# Nanobody variants against a bacterial four helix bundle protein

The target is a four helix bundle protein from bacteria.

Target sequence: MSVKEFEELEIWKLARELTNKIYHITSADAVFKDPGLKSQLRRASVSIMSNISEGFERDGKLEFIHFLSMAKGSCGEVRCQLYVALDNKYIKEQIINELIDNFRKLSSMISNLMKYLRNSNLKGIKYKKFN

Starting nanobody, numbered sequentially along the chain: EVQLVESGGGLVQPGGSLRLSCAASGFTFSDAYMSWVRQAPGKGLEWIGRIGALGFTKYNPSLKSLVTISRDNSKNTLYLQMNSLRAEDTATYYCAKAKSPVPGTDDVSDLDYWGQGTTVTVSS

All structures and binding effects described here are computed, not measured.

## 1. A53M, F56Q and P101L

The binder with A53M, F56Q and P101L is predicted to greatly underperform the starting design, which remains the reference. In the reference, F56 in CDR2 lies against target L14, E17, L18, K21, E98 and N102. The binder's A53 backbone hydrogen-bonds to target E98, and P101 in CDR3 rests on target Q94. The mutant cannot be placed reliably. Replacing a well-packed ring with polar glutamine is a plausible cause, but the swaps are not separated.

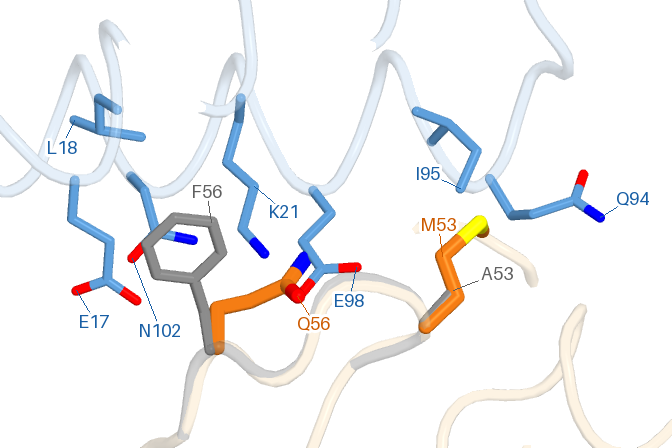
F56Q and A53M, overlaid on the reference pose near target L18, K21, Q94 and E98, with old side chains gray, new ones orange and target residues blue. In every panel, a dashed line is a polar contact in that particular model; the text goes by what most predictions agree on, which may be fewer bonds.

## 2. D31Y and G52K

Together, D31Y and G52K sharply lower predicted affinity. Binder D31, in CDR1, forms a salt bridge with target K92 and contacts target Q94, while binder G52 just grazes target E98. Tyrosine removes the negative charge and lysine adds bulk, either of which could explain why no dependable binding mode emerges.

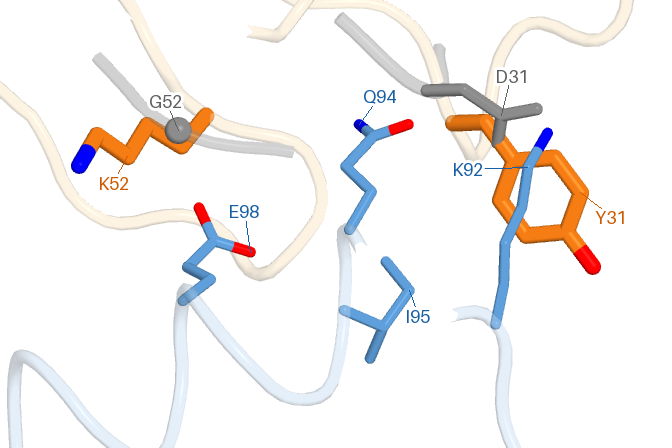
D31Y and G52K beside target K92, Q94, I95 and E98.

## 3. F56L and T57W

Given F56L and T57W, the mutant is expected to fall far short of the reference, and its position on the target is uncertain. Leucine is hydrophobic but lacks the broad, flat face of F56. Binder T57 only brushes target K105, although a bulky tryptophan there could share the blame.

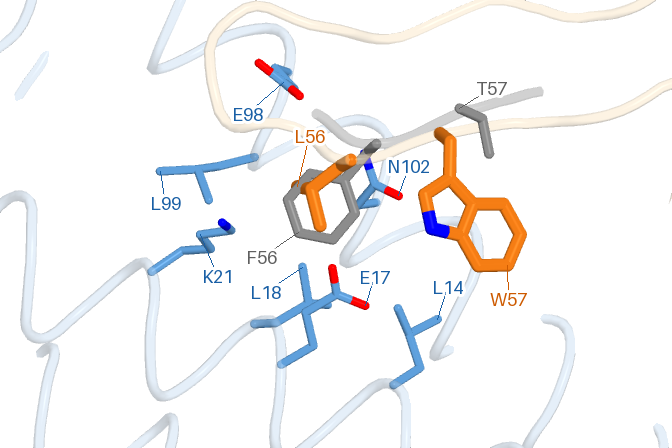
F56L and T57W with target L14, E17, L18, K21 and N102.

## 4. D31N, G52Y and P101L

The D31N, G52Y and P101L mutant is modelled as a weaker binder than the reference, with no trustworthy placement. Asparagine cannot keep the salt bridge to target K92, tyrosine may crowd target E98, and leucine replaces the proline resting on target Q94. The contacts do not explain why the loss is milder than in mutant 2.

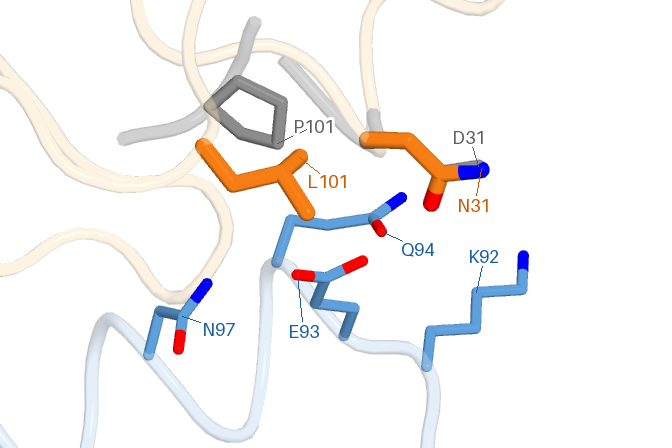
P101L and D31N, superimposed on the reference pose near target K92, E93, Q94 and N97.

## 5. D31N and F56M

With D31N and F56M, the binder trails the reference by a wide margin in predicted binding, and its contacts cannot be assigned. Flexible methionine may be a poor substitute for a rigid ring against target L18 and K21, but the charge pairing with target K92 is removed at the same time.

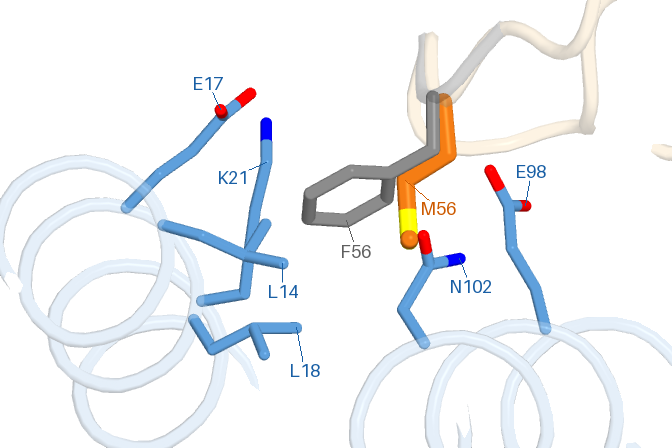
F56M, overlaid on the reference pose among target L14, L18, K21 and E98.

## 6. Y33V

Y33V alone causes a large drop in computed affinity. Binder Y33, in CDR1, lies against target E98 and hydrogen-bonds to its backbone, whereas the mutant has no well-defined interface. Valine is shorter and has no hydroxyl, so the position probably needs tyrosine's reach, its hydrogen bond or both.

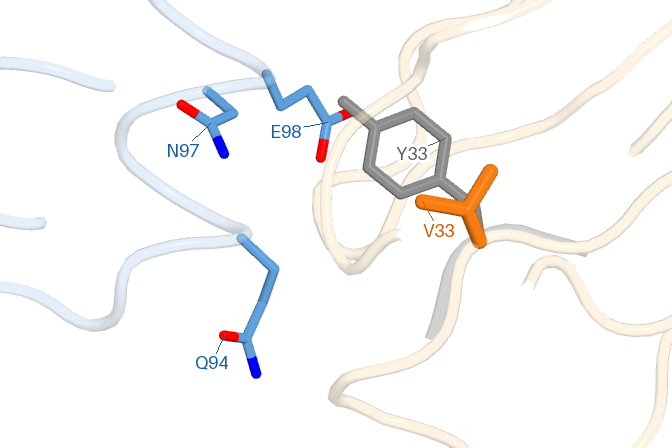
Y33V, laid over the reference pose beside target Q94, N97 and E98.

## 7. A53G, L54V and P101H

Given A53G, L54V and P101H, the mutant is expected to bind less well than the reference, and it does not dock convincingly. Binder L54 nestles against target K21, I95, E98 and L99, and its backbone hydrogen-bonds to that same K21 and E98. Shortening positions 53 and 54 may leave this patch underfilled, though the histidine could also contribute.

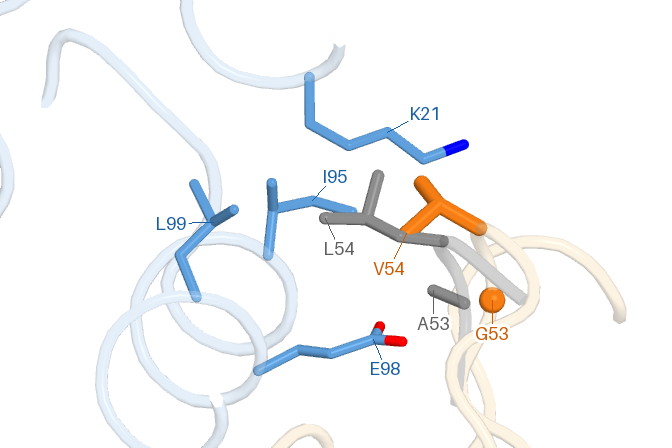
L54V and A53G, superimposed on the reference pose near target K21, I95, E98 and L99.

## 8. L54M

The L54M mutant is predicted to be a much weaker binder than the reference. Leucine's fit against target I95 and L99 gives way to an unresolved interface. Because methionine is also hydrophobic and similar in size, this single swap suggests that leucine's particular branched shape matters.

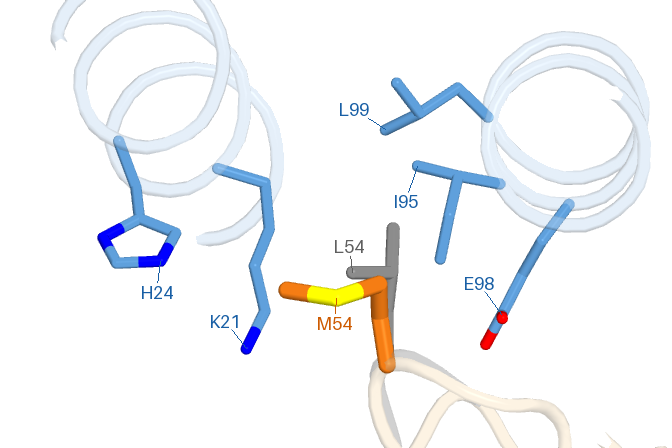
L54M, overlaid on the reference pose beside target K21, H24, I95 and L99.

## 9. L54M and F56V

The binder carrying L54M and F56V is computed to perform far below the reference, and no reliable complex results. Both large hydrophobic side chains next to target K21 and E98 change. L54M is already very costly alone, so the effect of the smaller valine cannot be judged.

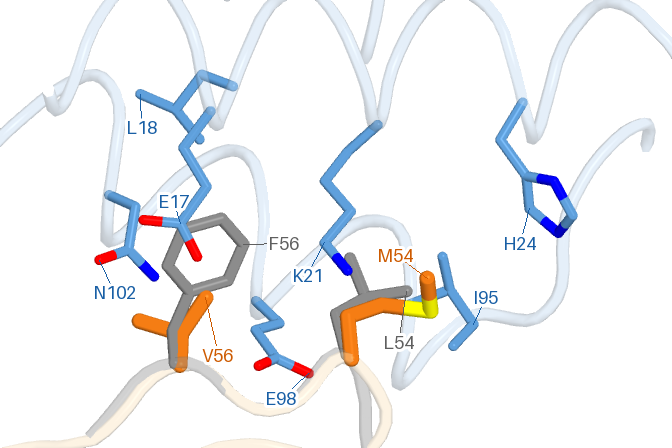
L54M and F56V, laid over the reference pose near target L18, K21, I95 and E98.

## 10. A53V

A53V raises predicted affinity, and this mutant becomes the reference. Valine keeps alanine's backbone hydrogen bond to target E98 and adds packing against target Q94 and I95. Binder Y33 also gains contact with target Q94 and a hydrogen bond to its backbone. The extra methyl groups appear to fill space that alanine leaves open, perhaps helping CDR1 settle against the helix.

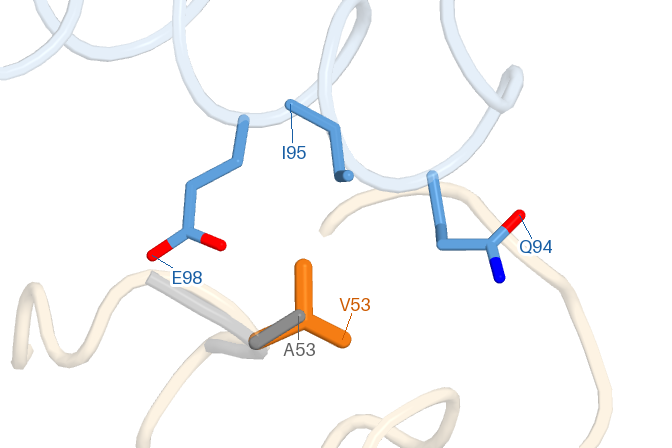
A53V with target Q94, I95 and E98.

## 11. D31Q and L54Y

Given D31Q and L54Y, binding is expected to fall well below that of the new reference, and the mutant's orientation is uncertain. Glutamine lacks the charge that pairs with target K92. Tyrosine may also be too large or polar for leucine's place beside target I95 and L99.

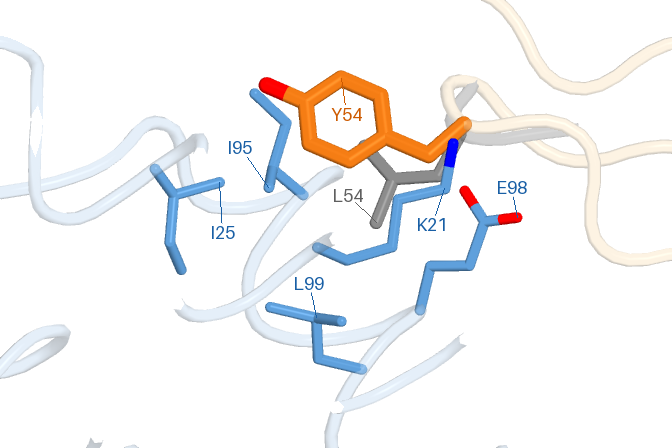
L54Y, superimposed on the reference pose among target K21, I25, I95 and L99.

## 12. G52H and L54F

The G52H and L54F mutant is modelled as a far weaker binder than the reference, without a credible docked position. Phenylalanine keeps position 54 hydrophobic but changes its shape, while histidine adds a ring close to target E98. Crowding at either site could account for the loss.

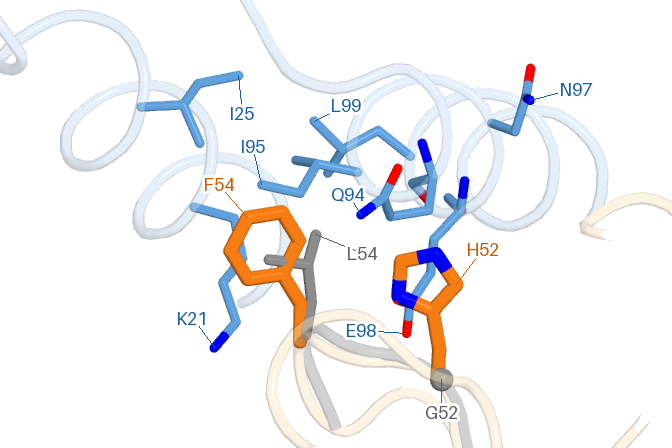
L54F and G52H, overlaid on the reference pose near target K21, I95, E98 and L99.

## 13. G52R

The binder with G52R is predicted to lag far behind the reference. Glycine makes only marginal contact with target E98, yet the arginine mutant finds no consistent placement, despite its complementary charge. Mutants with lysine, tyrosine or histidine here also lose ground, suggesting that the loop needs glycine's small size or backbone freedom.

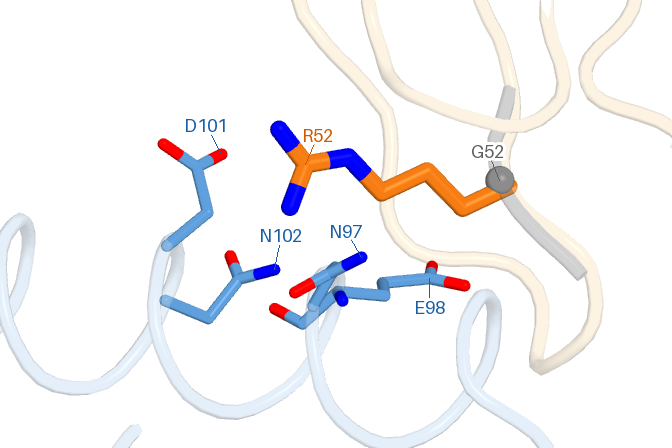
G52R, laid over the reference pose beside target N97, E98, D101 and N102.

## 14. G55R, P101L and V102Y

In combination, G55R, P101L and V102Y increase computed affinity, and all three join A53V in the reference. Binder L101 retains proline's contact with target Q94, reaches target E93 and makes a backbone hydrogen bond to target N97. That bond may reflect the backbone NH that leucine has and proline lacks. Binder Y102 rests on target N97 as valine does, and R55, like glycine, only skims target E98. The new contacts point to P101L, but no mutant isolates it, and it also appears in the unfavorable mutants 1 and 4.

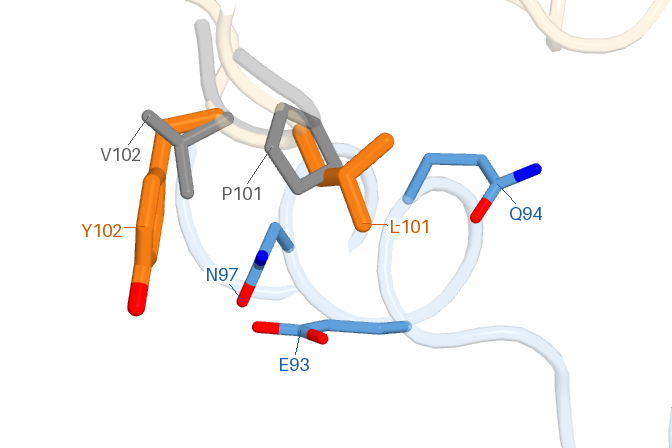
P101L and V102Y beside target E93, Q94 and N97.

## 15. Y33V

Given Y33V, now in the updated background, the mutant is expected to fall far short of the reference. Tyrosine contacts target Q94 and E98 and hydrogen-bonds to the Q94 backbone, while valine holds no lasting contact. Binder V53 also loses target Q94, and binder L101 loses target E93 and its bond to target N97, although binder L54 gains packing against target K21. Y33 therefore seems to help seat the other loops.

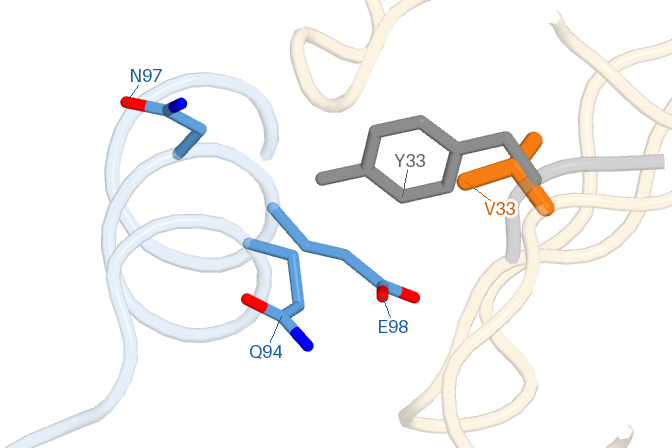
Y33V with target Q94, N97 and E98.

## 16. R55Y and Y102K

The R55Y and Y102K mutant is predicted to be a stronger binder than the reference, and both swaps are kept. Binder Y55 lightly brushes target K21 as well as the E98 that arginine grazes, and binder K102 takes over tyrosine's packing against target N97. These similar contacts do not explain the gain. Lysine may suit this acidic stretch of the target, but neither swap is tested alone.

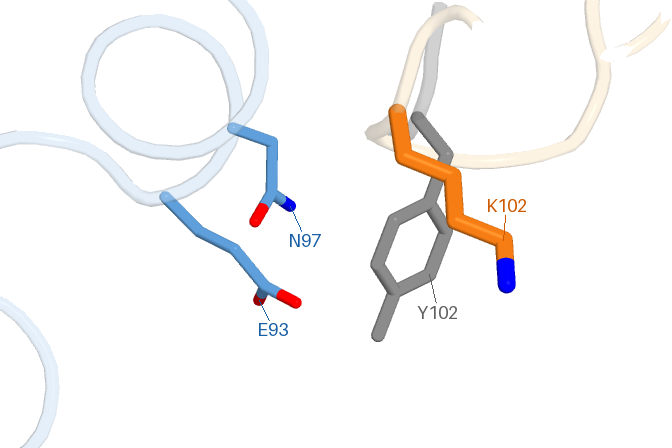
Y102K near target E93 and N97.

## What the predictions favor

Mutant 16 is the best design overall, with far better predicted binding than the start. Its net swaps are A53V, G55Y, P101L and V102K.

Final sequence: EVQLVESGGGLVQPGGSLRLSCAASGFTFSDAYMSWVRQAPGKGLEWIGRIGVLYFTKYNPSLKSLVTISRDNSKNTLYLQMNSLRAEDTATYYCAKAKSLKPGTDDVSDLDYWGQGTTVTVSS

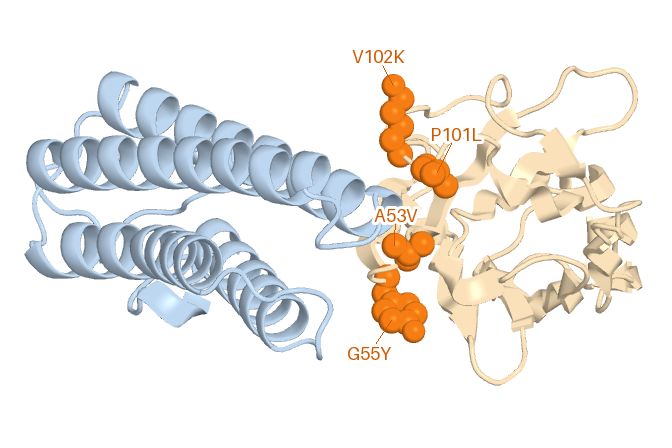
The whole final complex, with the target pale blue, the binder pale orange and side chains that differ from the start as orange spheres.

The predictions favor a binder that fits closely along the target helix from E93 to N102 and reaches across to target L18 and K21. CDR2 supplies the hydrophobic center: a small branched valine at 53, leucine at 54 and an aromatic phenylalanine at 56, each with a backbone hydrogen bond to target E98. In CDR1, tyrosine is favored at 33, where it combines packing with hydrogen bonds to the target backbone.

Around this center, acidic binder D31 pairs with target K92, and basic binder R50, which is never varied, pairs with target D101. In CDR3, L101, K102 and P103 all engage target N97. Binder positions 55 and 102 accept quite different side chains.

The predictions argue against adding bulk at binder G52, reshaping L54 or shortening Y33. Every mutant that replaces binder F56 or neutralizes D31 also fares worse, though always alongside other swaps.